An exposed β-strand edge asks two things of a binder: hydrogen-bond partners for its backbone, and a close fit around the polar and nonpolar side chains beside it. The site considered here, on a DUF317 domain-containing protein from Kitasatospora, combines such strands with loops bearing proline and aspartate. The binder is an antibody Fv. All structures and changes in binding are computational predictions, and none has been checked by measurement.

Target sequence: MTIAVTAPTVPGLKPGGPIAHRDWLIGAGSPYEISGFLTAHSWSWVIDPCGTIHAASPDTRVYLGYAPDDPHADTWTVAVTGTACEPGWKAVFDSDAPVELVLDLLTAMHSRTSR

Starting Fv: VH: EVQLVESGGGLVQPGGSLRLSCAASGFSLSVSLINWVRQAPGKGLEWVGEIFSIGRFSTTHYAESVKGRFTISRDDSKNSLYLQMNSLKTEDTAVYYCARDPITNEDILQGRIGENPWGQGTTVTVSS VL: DIVMTQTPLSLSVTPGQPASISCKSSQSLLNKLGLTQLNWVLQKPGQSPQRLIYEVSNRDSGVPDRFSGSGSGTDFTLKISRVEAEDVGVYYCMQPLKGYTFGQGTKLEIK

Folding the sequences together gives this model.
Amino acid sequence: MTIAVTAPTVPGLKPGGPIAHRDWLIGAGSPYEISGFLTAHSWSWVIDPCGTIHAASPDTRVYLGYAPDDPHADTWTVAVTGTACEPGWKAVFDSDAPVELVLDLLTAMHSRTSR
Amino acid sequence: EVQLVESGGGLVQPGGSLRLSCAASGFSLSVSLINWVRQAPGKGLEWVGEIFSIGRFSTTHYAESVKGRFTISRDDSKNSLYLQMNSLKTEDTAVYYCARDPITNEDILQGRIGENPWGQGTTVTVSS
Amino acid sequence: DIVMTQTPLSLSVTPGQPASISCKSSQSLLNKLGLTQLNWVLQKPGQSPQRLIYEVSNRDSGVPDRFSGSGSGTDFTLKISRVEAEDVGVYYCMQPLKGYTFGQGTKLEIK
């Protein structure tokens, strides 16, 4: 029998109720889904003491920041490092952005770079 | 067995410069939160600054008393941090510690949330 | 800026007796994820600081269960149910939100 090692969940993100289907994805959804995404894709993460979640893809090229309820920061930050030849880029989303859409964006980005 | 070892302390005149090192073992500085804390002789603990790292992304923050004079940098090839201290003043005389906050996914997986290693400290003396 | 105020600043205790240290913060230490960021740190004579308690009430590894932390809002308490000689040192409460802020310290001595 092989014992599977379960990656840790993000502390402080509580399970919510089931995510219902929503018209045009209105509503921010459950931030608990961030833990599932980070685990499923083997991202590293650090929580700063203020409660901002900082995560990086395994190849360290992609950053995800989640800063809930912070009036001085964007709730979501997605950043990609550049290369010697091409600059990186950044996208930000406000507090009402649906969590599943932000995470689906990252999944889609991964699909374009993985085989 | 996470460990931190500070070095580079010494005697320096006011206005001078000194670079402290914090050598890390048992974890990667590329996924970490490290704080510098100092303690003047006979005084309590005082925060100096922090470096917060995730992959290629890092940020630093500093106490107002040292902002503009002190800089924290990271050297991944030596798994070490540096505290560059410029324009030193007599009130910078202290023992300097680095400490690691265990808030990463690896810390949870390895059962290290209940561990907060501090180095042994290195002494900086600023006097004429 | 957050101010951390400890009482008492000095405490002399007979071995085997309880001790209690109070800490008040000038504002809430609740972070955006609902976790209250209040730690207790001990510095024994001649040693580096060591964290005892994180997030109000969680003991660090190797910390005896005679140490307990409690509190909410801005009022926090560290209790030692039975003080031992090895418990001497200076106890600090501290908050780690955007830099560390320490209380003044409470020196614990044995009578």

Numbering runs sequentially along each chain and follows no antibody scheme. Binder residues are marked VH or VL, and unmarked residues belong to the target. Each variant is made from, and compared with, the parent sequence, meaning the best design up to that point.

VH I103V with VH N105V is predicted to bind worse. VH Val103 keeps the main-chain hydrogen bond to Ile47 but loses the isoleucine's side-by-side contact with Ile47 and Asp48. VH Val105 touches Pro8 and Trp45, without the hydrogen bonds that asparagine makes to the Trp45 backbone. Either CDR-H3 mutation could be responsible, and neither is kept.

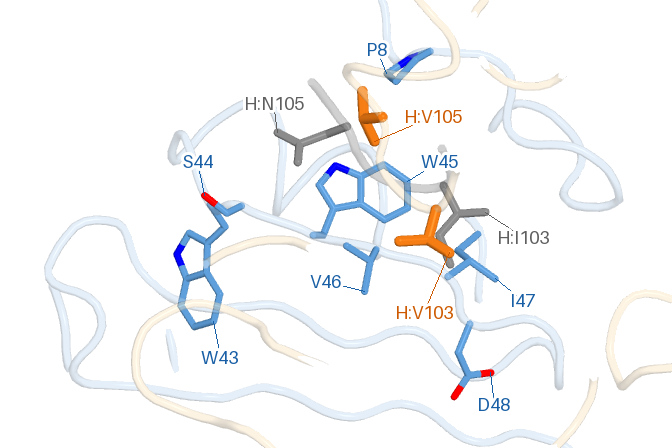
VH I103V and N105V beside target Pro8, Trp45, Val46 and Ile47, with old side chains in gray, new ones in orange and target residues in blue. Only one of the repeated predictions is pictured each time, with dashes for its possible hydrogen bonds; the text goes by what most predictions agree on, which may be fewer bonds.

VH N105L alone has an unfavorable computed effect on binding. Like valine, leucine rests against Pro8 and Trp45 and gives up both the Ser44 contact and the bonds to the Trp45 backbone. A purely nonpolar side chain probably suits this polar strand edge poorly, and the asparagine stays.

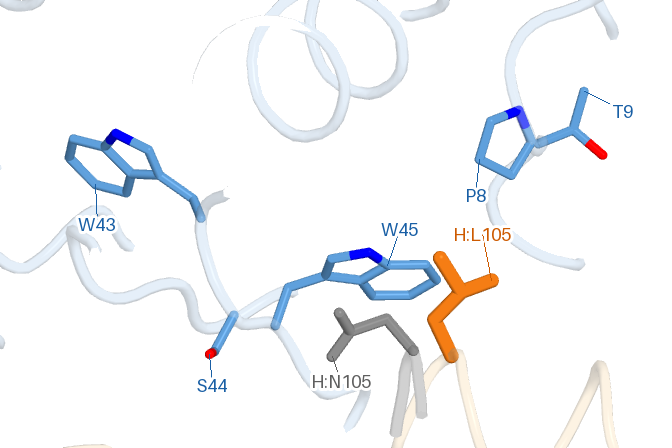
VH N105L beside target Pro8, Ser44 and Trp45.

The VH F52L variant is expected to bind far more avidly than the parent sequence. In CDR-H2, the phenylalanine lies against Val46 and His54; leucine retains both and also reaches Asp48. A smaller aliphatic side chain may fit this face of the strands better than a rigid ring, although the added contact alone hardly explains so large a gain. The mutation is carried forward.

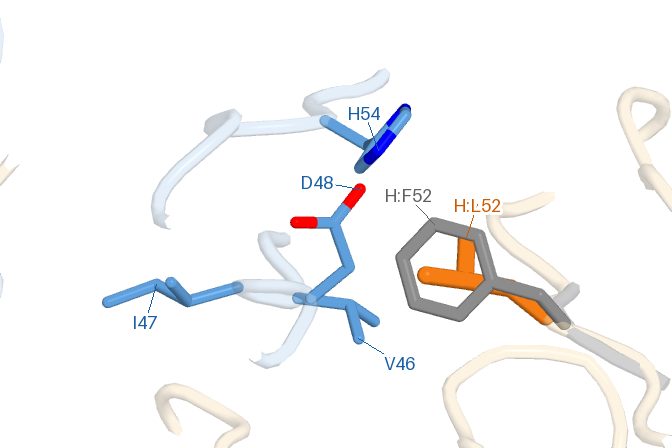
VH F52L with target Val46, Asp48 and His54.

VL N31S is predicted to leave the Fv less able to bind. The CDR-L1 asparagine hydrogen-bonds to the Pro49 backbone and contacts Cys50, whereas serine only grazes Cys50 and Asp69. Neighboring VL Lys32 also loses its main-chain bond to Cys50. Serine is presumably too short to hold this target loop as the amide does, and it is not retained.

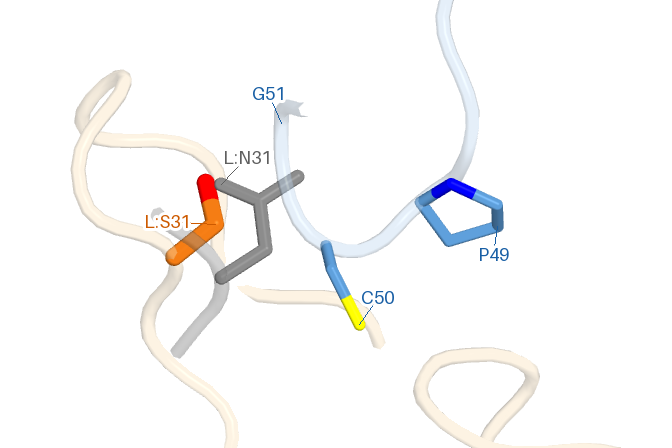
VL N31S next to target Pro49, Cys50 and Gly51.

For VH N105E, the prediction is no difference. Glutamate still touches Trp45 but lacks the asparagine's hydrogen bonds and its contact with Ser44. Loss of those bonds therefore cannot by itself explain the leucine result, and polarity may matter more here than any particular bond. The parent sequence is unchanged.

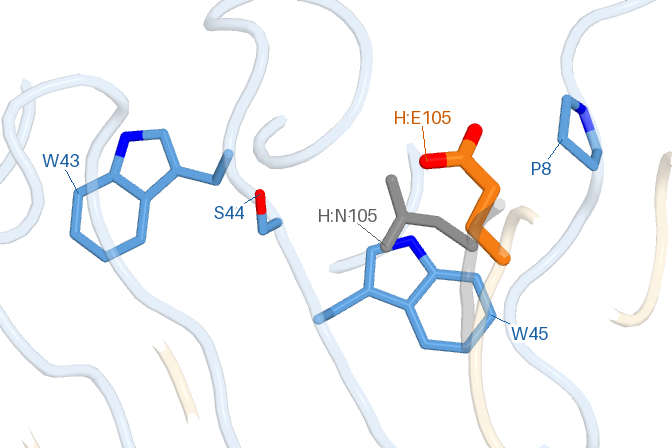
VH N105E near target Pro8, Ser44 and Trp45.

VH V31Y has essentially no effect on modelled binding. Valine and tyrosine both contact Ser44 from CDR-H1, so the larger ring finds no additional partner. The valine remains.

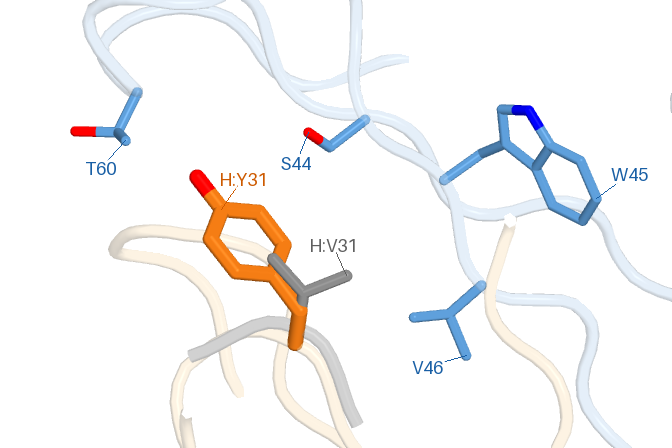
VH V31Y with target Ser44, Trp45, Val46 and Thr60.

The VL L33S variant is expected to bind about as well as the parent sequence. This CDR-L1 leucine touches Gly12, Ile47 and Gly51, while serine reaches only Gly12. The lost nonpolar contacts appear to contribute little, but the mutation brings no advantage and is set aside.

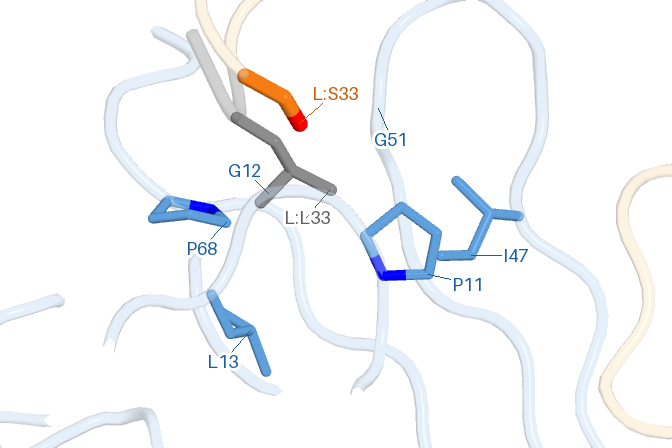
VL L33S among target Gly12, Ile47, Gly51 and Pro68.

VL N31T is predicted to leave the Fv far less able to bind. Threonine loses the bond to the Pro49 backbone and the Cys50 contact, and only brushes Pro49. The disturbance extends to CDR-H3, where VH Ile103 and VH Asn105 lose their main-chain bonds to Ile47 and Trp45. Neither small hydroxyl residue replaces the amide, and the β-branch of threonine may also shift how the Fv sits. Asparagine is kept.

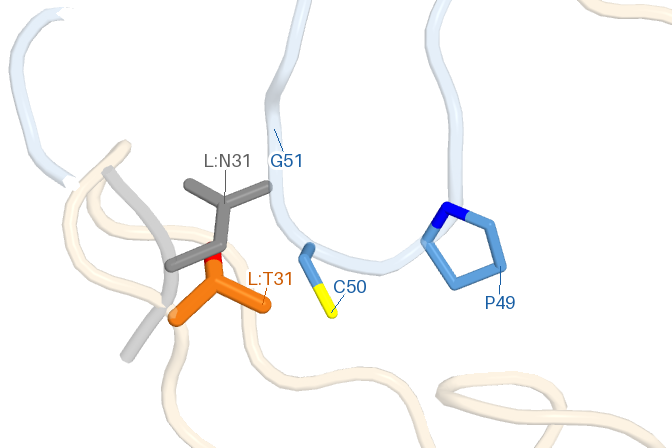
VL N31T next to target Pro49, Cys50 and Gly51.

For VL P96W, the computed result is no difference. Tryptophan, like the CDR-L3 proline it replaces, lies against Pro49. VL Gln37 gains a hydrogen bond to the Pro49 backbone and VL Lys32 loses some contact with Asp70, with no evident net benefit. The position seems to accept bulk without rewarding it, and proline stays.

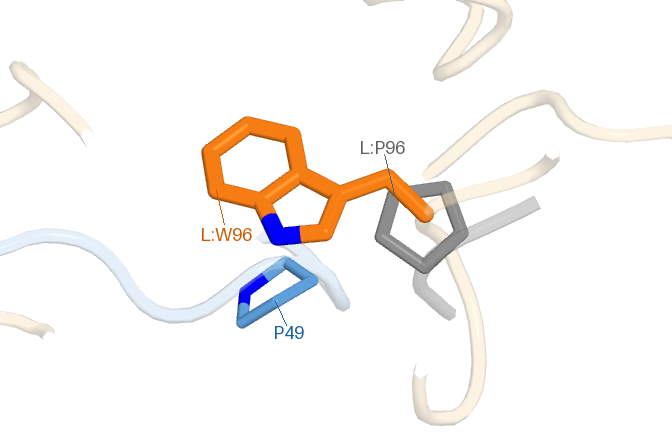
VL P96W beside target Pro49.

VH I54V together with VL K32S has a favorable predicted effect on binding. In CDR-H2, valine keeps the contacts with His54, Ala55, Ala56 and Tyr63 and gives up Ser44 and Trp45. In CDR-L1, serine forfeits the lysine's salt bridge to Asp70 and hydrogen bond to Thr52, but preserves the main-chain bond to Cys50 and adds a side-chain bond to that residue's backbone.

Elsewhere, VH Val31 reaches Trp45 and Val46, VH Arg56 pairs its backbone with that of Thr60, and VH Leu52 loses contact with Val46 and Asp48. The smaller side chains may let the Fv settle differently, but their contributions cannot be separated. Both mutations enter the parent sequence.

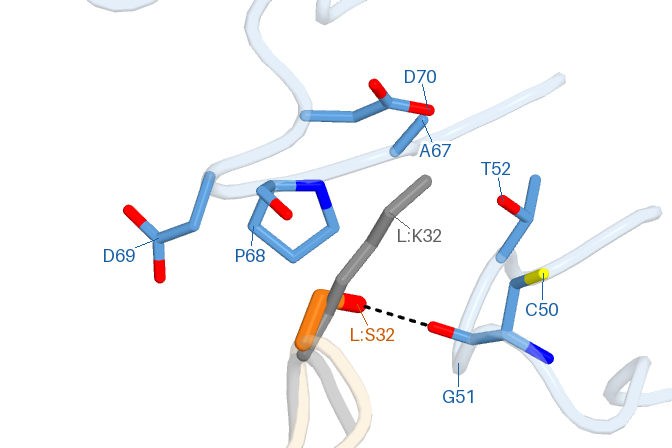
VL K32S with target Cys50, Thr52, Pro68 and Asp70.

The VH P102G variant is expected to bind more avidly than the parent sequence. Proline rests on Val46, whereas glycine makes only glancing contact with Val46 and Ile47, so the contacts do not explain the gain. One possibility is that a freer backbone lets CDR-H3 follow the target strand with less strain. Glycine is carried forward.

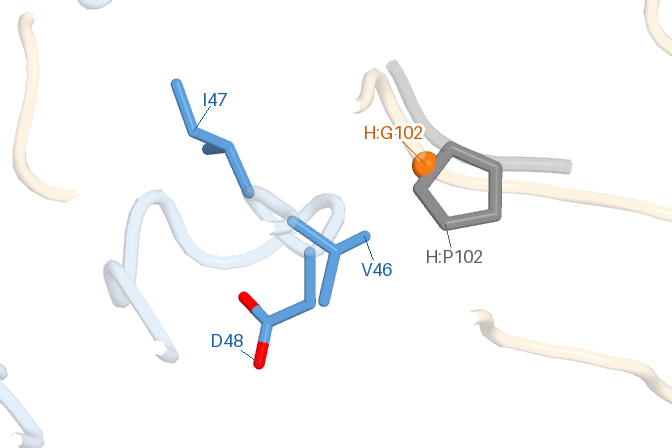
VH P102G alongside target Val46, Ile47 and Asp48.

VH L33Y with VL K98R is predicted to leave the Fv just as able to bind. The CDR-H1 tyrosine meets Asp48 and Pro49, as leucine does, while the CDR-L3 arginine trades the lysine's Cys50 contact for a salt bridge to Asp70. The mutations may each be neutral or may offset one another, and neither is adopted.

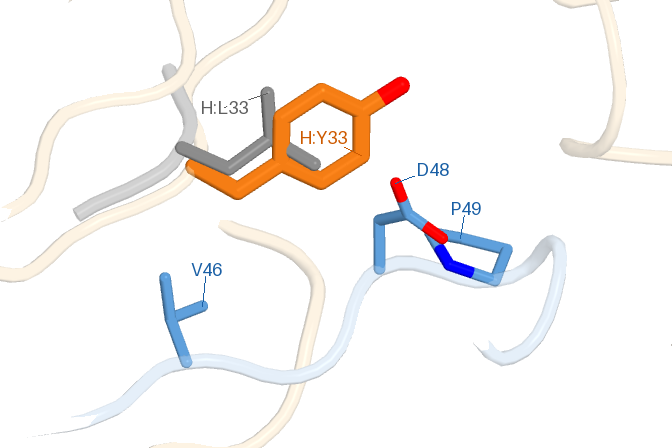
VH L33Y with target Val46, Asp48 and Pro49.

For VH V54A, the prediction is no difference. Alanine retains His54 and Tyr63 but no longer reaches Ala55 or Ala56. Isoleucine, valine and alanine all touch those aromatic residues, which suggests that a small side chain is enough here. Valine remains in the parent sequence.

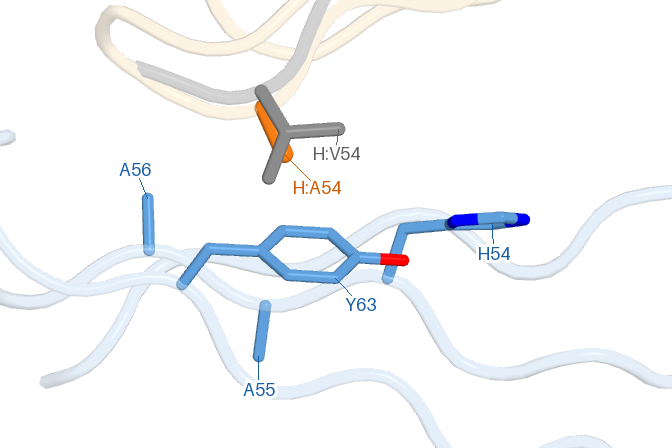
VH V54A among target His54, Ala55, Ala56 and Tyr63.

VL P96L with VL L97F has an unfavorable computed effect on binding. VL Leu96 maintains the Pro49 contact, but VL Phe97 touches only Cys50, where leucine spans both Pro49 and Cys50. In the other chain, VH Arg56 loses its main-chain bond to Thr60 and VH Val31 loses Trp45. The earlier tolerance of tryptophan at VL position 96 points tentatively to the phenylalanine, though no variant isolates it. Both mutations are discarded.

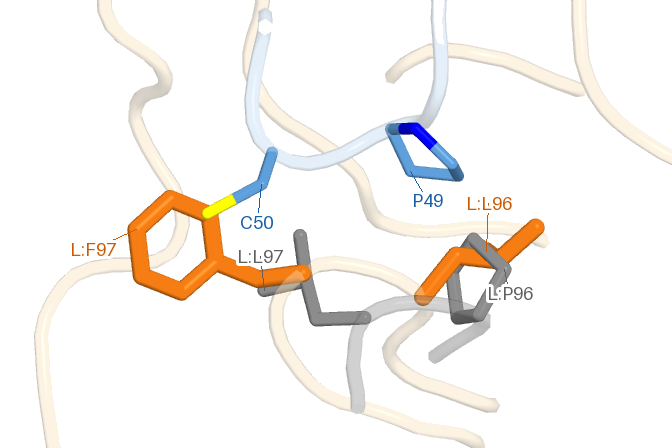
VL P96L and L97F beside target Pro49 and Cys50.

The VH I103M variant is expected to bind about as well as the parent sequence. Both residues make the main-chain bond to Ile47. Methionine adds a contact with Pro11, and VL Lys98 forms a salt bridge to Asp70, without net gain. The position appears to act mainly through its backbone, and isoleucine is retained.

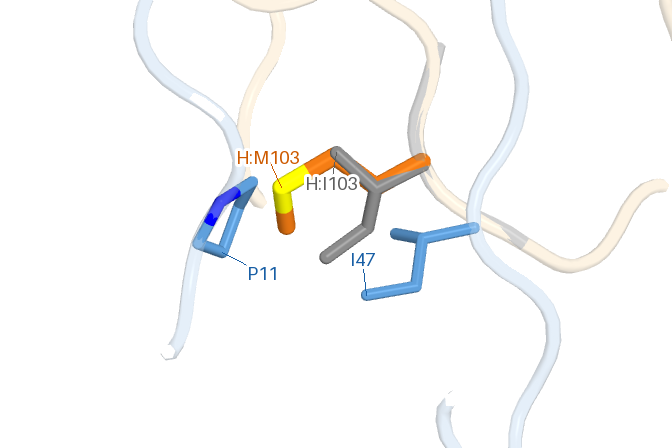
VH I103M with target Pro11 and Ile47.

The best design overall carries VH F52L, VH I54V, VH P102G and VL K32S. It is predicted to bind far better than the starting Fv, and its interface is modelled with confidence.

Final Fv: VH: EVQLVESGGGLVQPGGSLRLSCAASGFSLSVSLINWVRQAPGKGLEWVGEILSVGRFSTTHYAESVKGRFTISRDDSKNSLYLQMNSLKTEDTAVYYCARDGITNEDILQGRIGENPWGQGTTVTVSS VL: DIVMTQTPLSLSVTPGQPASISCKSSQSLLNSLGLTQLNWVLQKPGQSPQRLIYEVSNRDSGVPDRFSGSGSGTDFTLKISRVEAEDVGVYYCMQPLKGYTFGQGTKLEIK

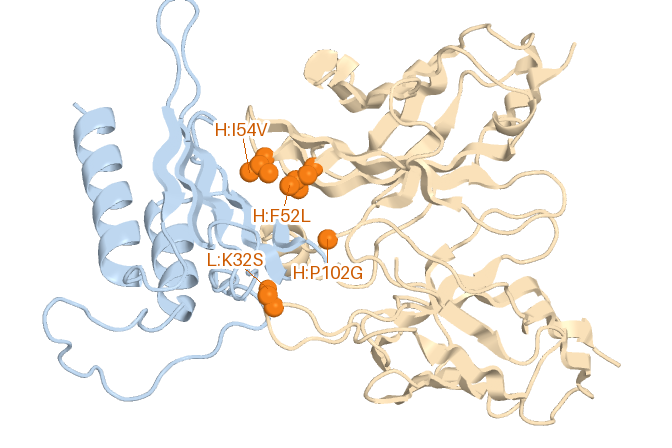
The final complex, with the target in pale blue, the Fv in pale orange and side chains that differ from the start as orange spheres.

Taken together, the predictions favor a binder that satisfies the target's backbone from Trp45 to Gly51. Along the strand, VH Ile103 and VH Asn105 pair with Ile47 and Trp45, with a polar side chain preferred at VH position 105 and glycine preferred over proline at VH position 102. At the adjoining loop, VL Asn31 bonds to Pro49 and is the clearest side-chain requirement, while VL Ser32 bonds to Cys50 and Gly51. Around His54 and Tyr63, modest aliphatic side chains are favored: leucine at VH position 52, and valine or alanine at VH position 54. The advantage of VH Val54 and VL Ser32 is seen only as a pair. VH Arg56, VH Phe57 and VH Ile108 extend the interface, but their preferences are untested.

The predictions argue against serine or threonine at VL position 31, leucine and possibly valine at VH position 105, phenylalanine at VH position 52, and the leucine and phenylalanine pair at VL positions 96 and 97. Variants that add a large ring at VH position 31, VH position 33 or VL position 96, or a new salt bridge to Asp70, show no computed gain in binding.